Student: What is the most distinctive residue at this site on the LytTR family transcriptional regulator from Taibaiella lutea?

Tutor: Arguably a tyrosine, sitting in a loop just after an arginine and a serine and just before a helix.

Student: The target sequence is MSNDTTNKSFSRHLENNRELFIKTGVRYEKLDLTNLLFVQTEGKYIALHFKDGKRLLRVSLVNFLKESSHLNLIRIHKGFAINTDYINSYTSQEVTVLDNEIPIGRSYKGNWVNYLNKTNKKNLGR

The starting 90-residue minibinder is DDDDDVEYVRYRITEIDDDTYRFTFVEMIILPTDLPSYAYTENGVTYFLINLDELLPEDDDADSVDVVFDGNLYRATFTDNGGVILTRIQ

Predicted complex (target, then binder):
Amino acid sequence: MSNDTTNKSFSRHLENNRELFIKTGVRYEKLDLTNLLFVQTEGKYIALHFKDGKRLLRVSLVNFLKESSHLNLIRIHKGFAINTDYINSYTSQEVTVLDNEIPIGRSYKGNWVNYLNKTNKKNLGR
Amino acid sequence: DDDDDVEYVRYRITEIDDDTYRFTFVEMIILPTDLPSYAYTENGVTYFLINLDELLPEDDDADSVDVVFDGNLYRATFTDNGGVILTRIQ
Repeated sequence: MSNDTTNKSFSRHLENNRELFIKTGVRYEKLDLTNLLFVQTEGKYIALHFKDGKRLLRVSLVNFLKESSHLNLIRIHKGFAINTDYINSYTSQEVTVLDNEIPIGRSYKGNWVNYLNKTNKKNLGR
Repeated sequence: DDDDDVEYVRYRITEIDDDTYRFTFVEMIILPTDLPSYAYTENGVTYFLINLDELLPEDDDADSVDVVFDGNLYRATFTDNGGVILTRIQ
């Protein structure tokens, strides 16, 4: 999904699903999002957790999710959004994204259950 | 664009009794404005669109949060299926 014409402050970015330009101070920095596992809030920053490292951005989680709507990210906790492409397992209280256990917030449970329902319709679901 | 887009949750509302409502999760949506929470009816079905900040408990382990709905205070208890049961307390 591309940004509309009213989203000017962060709207200049590449439209492919693996790259995004994010403003860091006065520069725009290109991000390769191919191996993004999950995103975590850290104060005024978000931490992008990749298979091979971590990167901090000074942007809100909500705005990052809006700008990265082309990725399979879902918010499951006040402090976390996960890439559903890398889910290994889950319980009623957490989702394991590769080797990372991410809690499911009670207020976000509906969002997680909605994802499971869509996935079960496509698969036999377990 | 607005730097402070806001998350809302849309629930379908079913009255269980005079003091109790069931809120069934429909979707979570990001909007470019910070609108107050509101209820509306469409095709005979009543929905509530609530700013997610009003549903954030003191910590993630809390089983409930108190919210104002239709001018009254309710205790919102989270359910395992992602919905909420509202029980009037004032």

How is each mutant judged?

Tutor: Against the parent sequence, meaning the best design so far. Every structure and outcome here is computed, with nothing measured in a lab. The changed residues are always the binder's, and the residues they contact are the target's.

Student: On the binder's second strand, Phe25 lies against the target's helical Gly110, Asn111 and Asn114, and Ile30 against Val62. Is Phe25→Ser + Ile30→Gln predicted to bind more strongly?

Tutor: No, it appears weaker, and no reliable placement emerges. Trading two hydrophobic side chains for polar ones probably sacrifices buried surface, though either could be responsible.

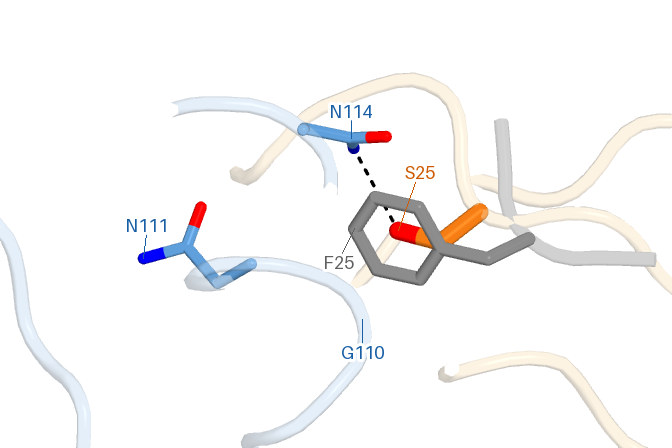
Phe25→Ser beside Gly110, Asn111 and Asn114, with the old side chain gray, the new one orange and target residues blue. These views use one predicted model apiece and draw its polar contacts as dashes; the text goes by what most predictions agree on, which may be fewer bonds.

Student: Evaluate Glu7→Asp + Phe25→Tyr. Glu7, on the first strand, touches Val62 and forms a salt bridge with Arg75, while Phe25 covers that helical patch.

Tutor: It probably matches the parent sequence, which stays. Asp7 keeps the bridge but loses Val62, and Tyr25 adds a hydrogen bond to Asn111. Both may be neutral, or they may cancel.

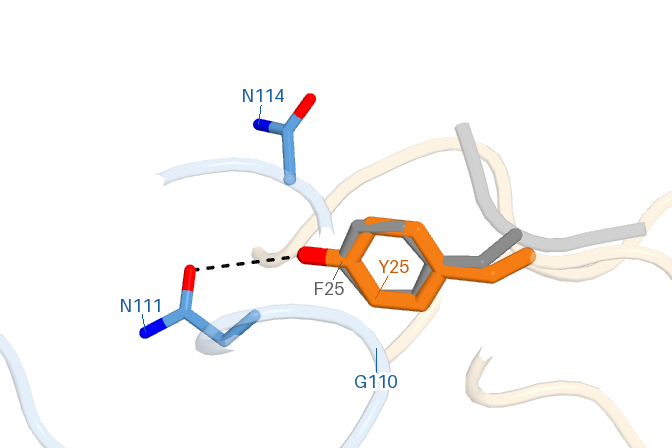
Phe25→Tyr with the target's Gly110, Asn111 and Asn114.

Student: Take Phe25 again, plus the loop residue Asp63, which pairs with Arg106. Claim: Phe25→Trp + Asp63→Glu is a better predicted binder. Agree or disagree?

Tutor: Agree, and both changes carry forward. Trp25 covers the same three residues, while Glu63 only grazes Arg106. Glycine has no side chain, so Gly110 plausibly leaves room for a broader ring, but this pair doesn't isolate that effect.

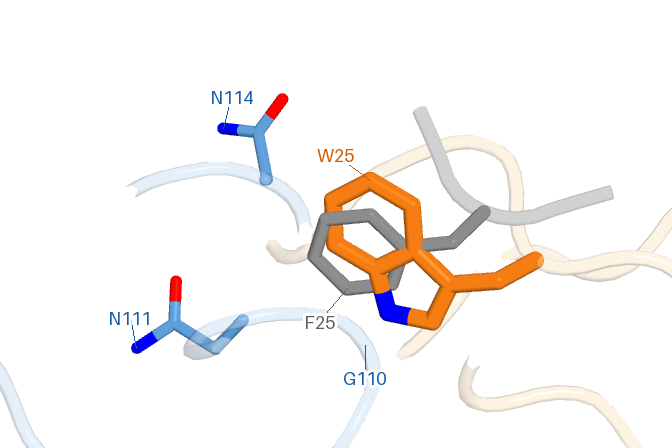
Phe25→Trp with the target's Gly110, Asn111 and Asn114.

Student: What is the expected outcome of Leu52→Ile + Glu63→Asp? Leu52 rests on Tyr108 from a loop, and Glu63 skims Arg106.

Tutor: Probably unchanged binding, so neither is kept. Ile52 touches Ser107 and Tyr108, Asp63 has no lasting partner, and the binder's Asp60 loses its contacts with Gly105 and Arg106. Restoring Asp63 at no apparent cost points toward Trp25 for the earlier gain.

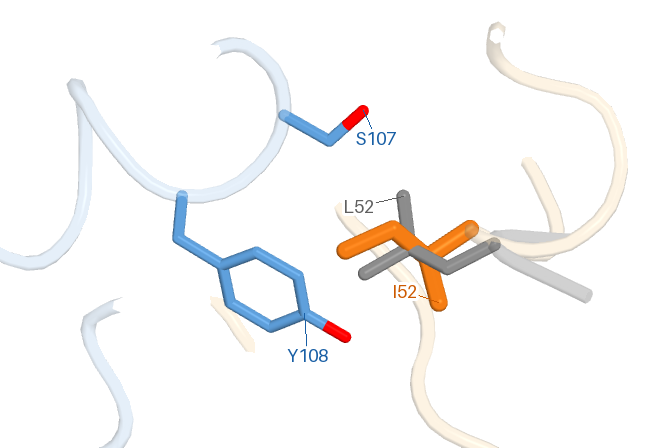
Leu52→Ile beside the target's Ser107 and Tyr108.

Student: Asp3, near the binder's N-terminus, now forms a salt bridge with Lys8. Which way does predicted affinity move with Asp3→Ser?

Tutor: It stays put, as does the parent sequence. Ser3 merely brushes Asn63. A bridge between two chain ends, both likely mobile, may be worth little.

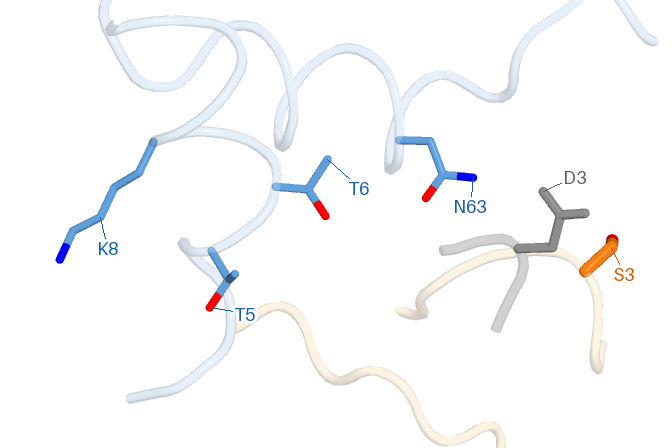
Asp3→Ser with the target's Thr5, Thr6, Lys8 and Asn63.

Student: Among the binder's loops, Asp60 touches Gly105 and hydrogen-bonds to Arg106's backbone, and Asp80 grazes Lys109 and Val113. True or false: Asp60→Glu + Asp80→Arg would boost predicted affinity.

Tutor: False; it goes down, and the binding arrangement becomes uncertain. Glutamate may be too long for that backbone bond, or Arg80 may repel Lys109.

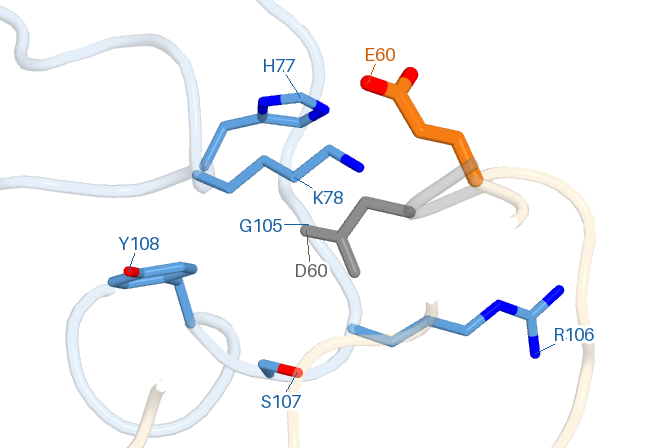
Asp60→Glu among target residues including Gly105, Arg106 and Ser107.

Student: Glu63 still only skims Arg106. Is Glu63→Ala predicted to bind more strongly?

Tutor: No, it appears comparable and isn't adopted. Ala63 makes no consistent contact. The acid seems dispensable, which again suggests that Trp25 brought the gain.

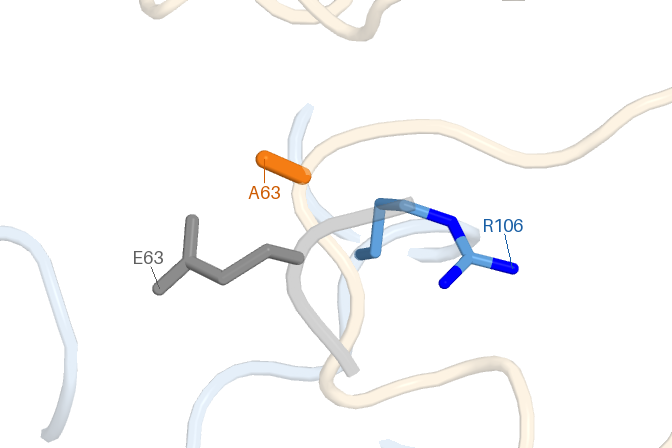
Glu63→Ala near the target's Arg106.

Student: Evaluate Leu52→Gln, at the loop position resting on Tyr108.

Tutor: It probably outperforms the parent sequence, and replaces it. Gln52 still meets Tyr108 and hydrogen-bonds to both the backbone and side chain of Ser107. Elsewhere, Ile30 gains Lys66 and Phe78 gains Ser107, while Asp60 loses Gly105 and Arg106. The amide likely satisfies polar groups that leucine and isoleucine cannot.

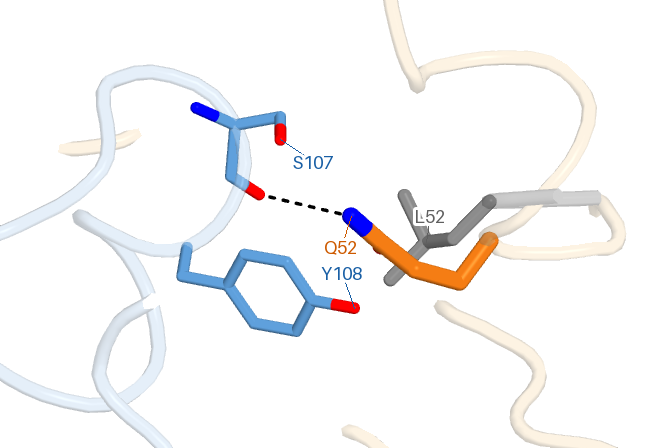
Leu52→Gln beside the target's Ser107 and Tyr108.

Student: Ile30 now lies against Val62 and Lys66, and Phe78, on the sixth strand, against Arg106 and Ser107. Claim: Ile30→Asp + Phe78→Val improves predicted binding.

Tutor: Disagree; it comes out far worse, without a dependable docking position. A charge beside Val62 is probably costly, and valine offers Arg106 much less surface than a ring. Their shares can't be separated.

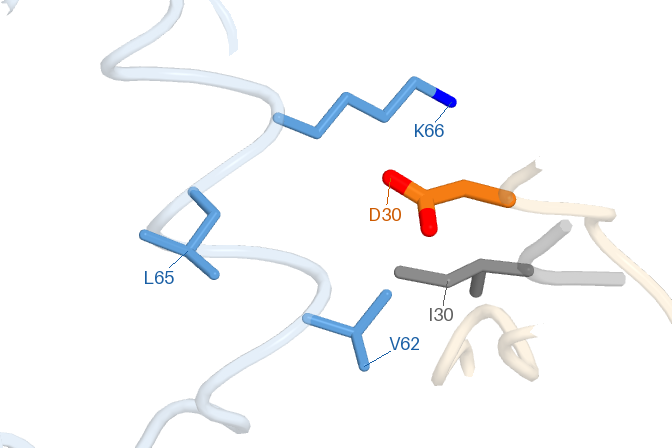
Ile30→Asp near the target's Val62, Leu65 and Lys66.

Student: In a binder loop, Leu55 brushes Ser107 and Leu56 leans on Tyr108. What is the expected outcome of Leu55→Tyr + Leu56→Trp?

Tutor: Probably improved binding, and both are kept. Trp56 settles against Ser107, while Tyr55 has no regular partner. Glu7 gains a hydrogen bond to Asn111 and Asp60 a backbone bond to Arg106, although Glu7's packing and Gln52's bond to the serine side chain disappear. The larger rings may reseat the loop, with Trp56 the likelier direct contributor.

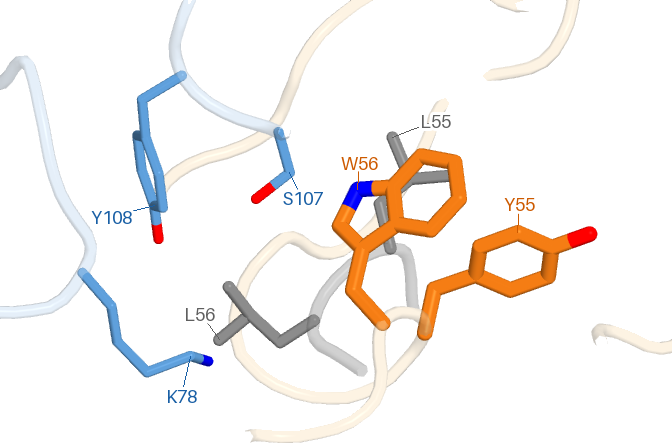
Leu55→Tyr + Leu56→Trp with the target's Lys78, Ser107 and Tyr108.

Student: Asp60 now holds Arg106 through its own backbone and a salt bridge, and Phe78 covers Arg106 and Ser107. Where does predicted affinity go with Asp60→Leu + Phe78→Met?

Tutor: Sharply downward. Leu60 hardly reaches Arg106, and Met78 keeps the arginine but loses Ser107. New contacts from Trp56 and Glu58 don't appear to compensate. Arg106 may prefer an acid and a flat ring nearby, and this mutant removes both.

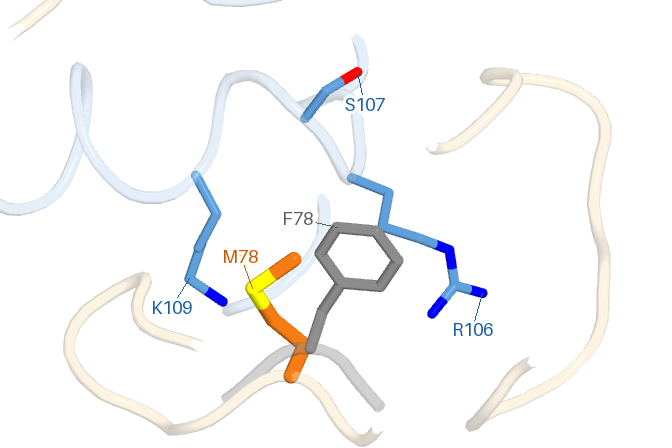
Phe78→Met beside the target's Arg106, Ser107 and Lys109.

Student: Val6, on the first strand, just reaches Val62. True or false: Val6→Thr would raise predicted affinity.

Tutor: False; it stays level, and Val6 remains. Thr6 has a similar shape and the same faint contact, so its hydroxyl probably matters little.

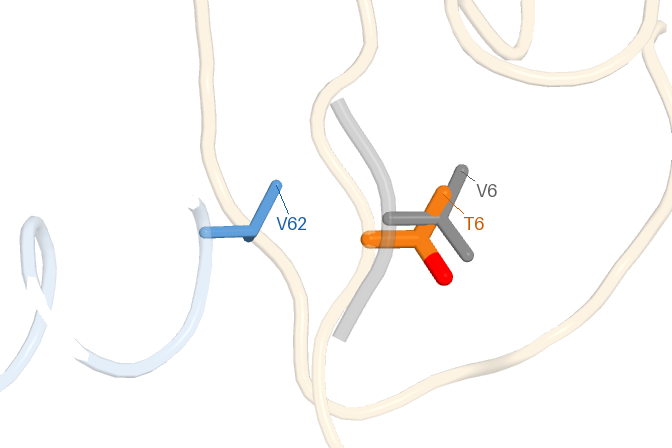
Val6→Thr near the target's Val62.

Student: Ile13, on that same strand, has no stable partner, and Ala62, in a loop, bonds to Arg106 through its backbone. Is Ile13→Arg + Ala62→Asp predicted to bind more strongly?

Tutor: No, it appears weaker. Asp62 keeps the backbone bond and Arg13 finds no partner, but Asp60 loses its backbone bond to Arg106. Another acid might disturb that loop, or Arg13 the fold; the contacts don't settle it.

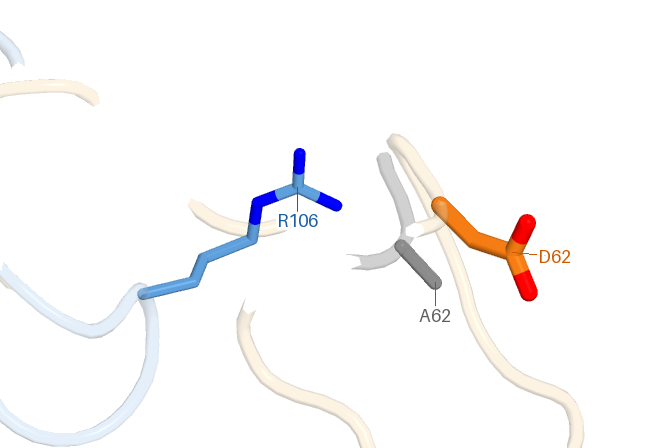
Ala62→Asp beside the target's Arg106.

Student: Evaluate Gln52→Leu, given that Gln52 currently hydrogen-bonds to Ser107's backbone.

Tutor: It probably underperforms the parent sequence by a wide margin. Leu52 rests on Tyr108 but cannot make that bond. Glu7's bond to Asn111, Asp60's to Arg106 and Ile30's contact with Lys66 also vanish. Single changes in both directions now favor glutamine, which may help position the whole interface.

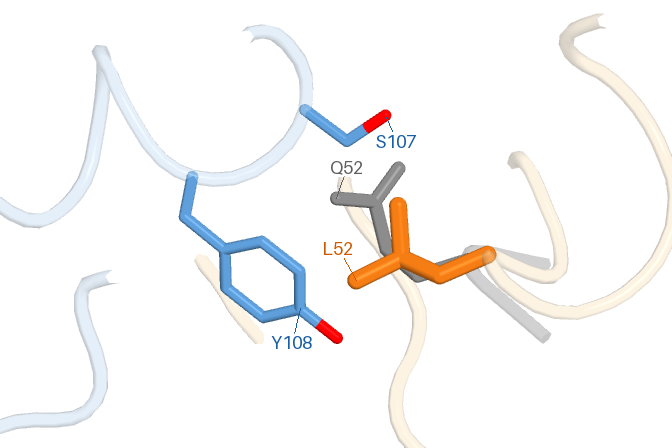
Gln52→Leu beside the target's Ser107 and Tyr108.

Student: The loop residue Asp5 lies against Asn63 and Lys66, with a backbone bond to the first and a salt bridge to the second. Asn81, in another loop, grazes Val113. Claim: Asp5→Tyr + Asn81→Asp is a better predicted binder.

Tutor: Agree, and it becomes the parent sequence. Tyr5 keeps everything but the bridge, and Asp81 still only grazes Val113. Gln52 regains Tyr108, and Asp53 pairs with Arg75. The ring may cover lysine's hydrocarbon stem well, or Asp81 may suit the positively charged surroundings; neither is isolated.

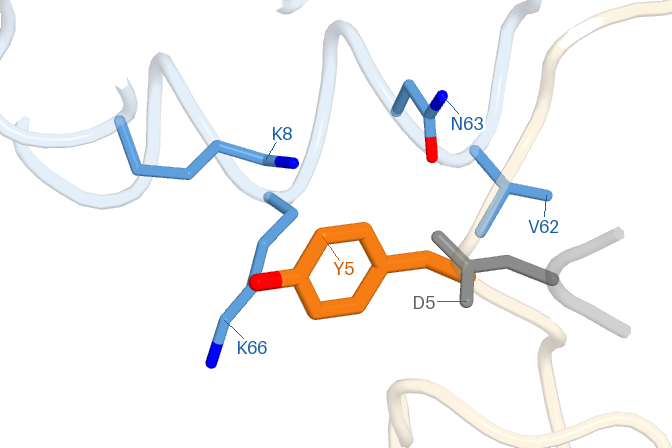
Asp5→Tyr with the target's Lys8, Val62, Asn63 and Lys66.

Student: Thr46, on the fourth strand, makes no lasting contact, and Asp80 now forms a salt bridge with Lys109. What is expected from Thr46→Ser + Asp80→Glu?

Tutor: Probably unchanged binding, so neither carries forward. Ser46 stays uninvolved and Glu80 preserves the bridge. A flexible lysine can presumably reach either acid.

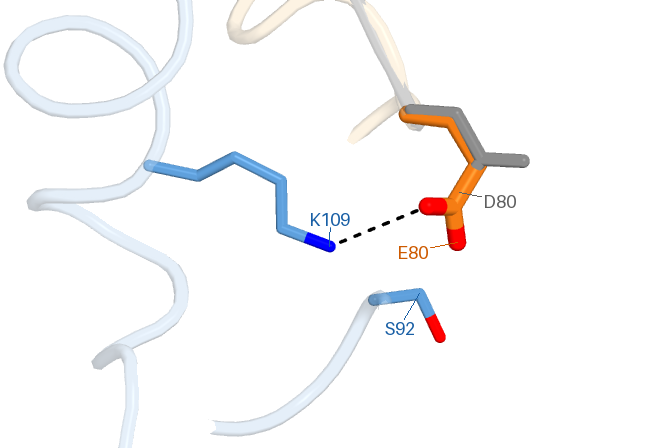
Asp80→Glu with the target's Ser92 and Lys109.

Student: Tyr11, on the first strand, skims Ser107, and Met28, on the second, lies against Asn111. Which way does predicted affinity move with Tyr11→Phe + Met28→Ser?

Tutor: Neither way, and the parent sequence stands. Phe11 drifts out of contact and Ser28 only brushes Asn111. Trp25 also loses Asn111, and Asp53 its bridge to Arg75. The contacts don't explain why these losses seem to cost nothing.

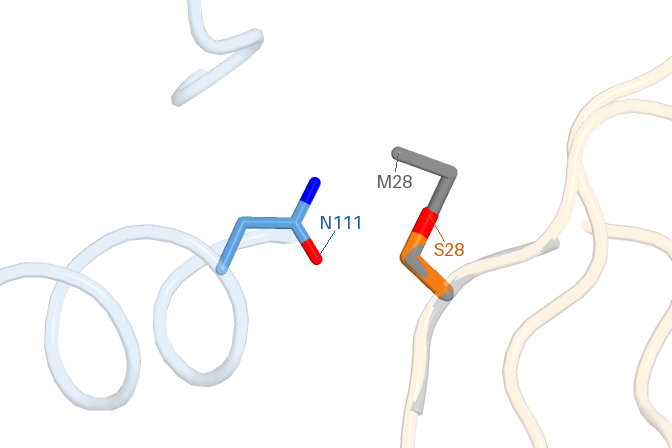
Met28→Ser beside the target's Asn111.

Student: Arg22, on the second strand, has no regular partner, while Trp56 sits against Ser107. True or false: Arg22→Glu + Trp56→Leu would boost predicted affinity.

Tutor: False; it falls steeply. Glu22 stays unengaged, and Leu56 touches Lys78 instead of Ser107. Glu7 and Met28 pick up Tyr108, but Glu7 loses Asn111, Gln52 loses Tyr108 and Asp53 loses Arg75. This fits the large ring seating the loop, although the charge reversal could contribute.

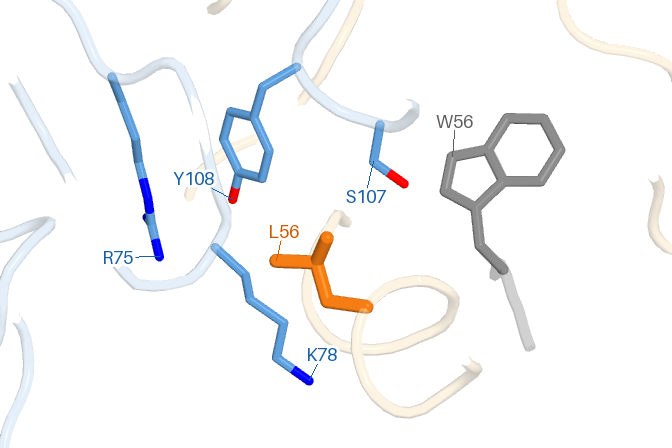
Trp56→Leu near the target's Arg75, Lys78, Ser107 and Tyr108, with the old binder laid onto the new pose.

Student: Which design is best overall?

Tutor: The one carrying Asp5→Tyr + Phe25→Trp + Leu52→Gln + Leu55→Tyr + Leu56→Trp + Asp63→Glu + Asn81→Asp. It is predicted to bind far better than the starting design, with a confidently modelled interface.

Its sequence is DDDDYVEYVRYRITEIDDDTYRFTWVEMIILPTDLPSYAYTENGVTYFLINQDEYWPEDDDAESVDVVFDGNLYRATFTDDGGVILTRIQ

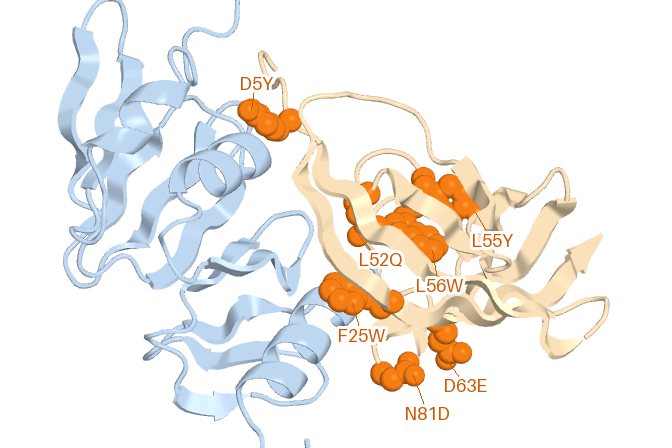
The final complex, with the target pale blue, the binder pale orange and side chains that differ from the start as orange spheres.

Student: So what does this target want from a binder?

Tutor: The predictions favor a close fit around its loop from Arg106 to Tyr108. The clearest preference is glutamine at binder position 52, bonding to Ser107's backbone. Evidence from paired changes supports Trp56 against Ser107, Phe78 over Arg106 and Ser107, and Asp60 beside Arg106.

On the target's helices, they favor Trp25 across Gly110, Asn111 and Asn114, the hydrophobic Ile30 against Val62 and Lys66, and possibly Tyr5 over Asn63 and Lys66. Acids meet the surrounding positive charges: Glu7 and Asp53 at Arg75, Glu58 at Lys78, and Asp80 at Lys109. Binder positions 3, 6, 11, 28, 46 and 63 appear tolerant of the changes tried.

Above all, the predictions argue against leucine at 52. More tentatively, since these changes came in pairs, they discourage giving up the rings at 25, 56 or 78, making 30 polar, replacing Asp60, combining Arg13 with Asp62, or placing a positive charge at 80.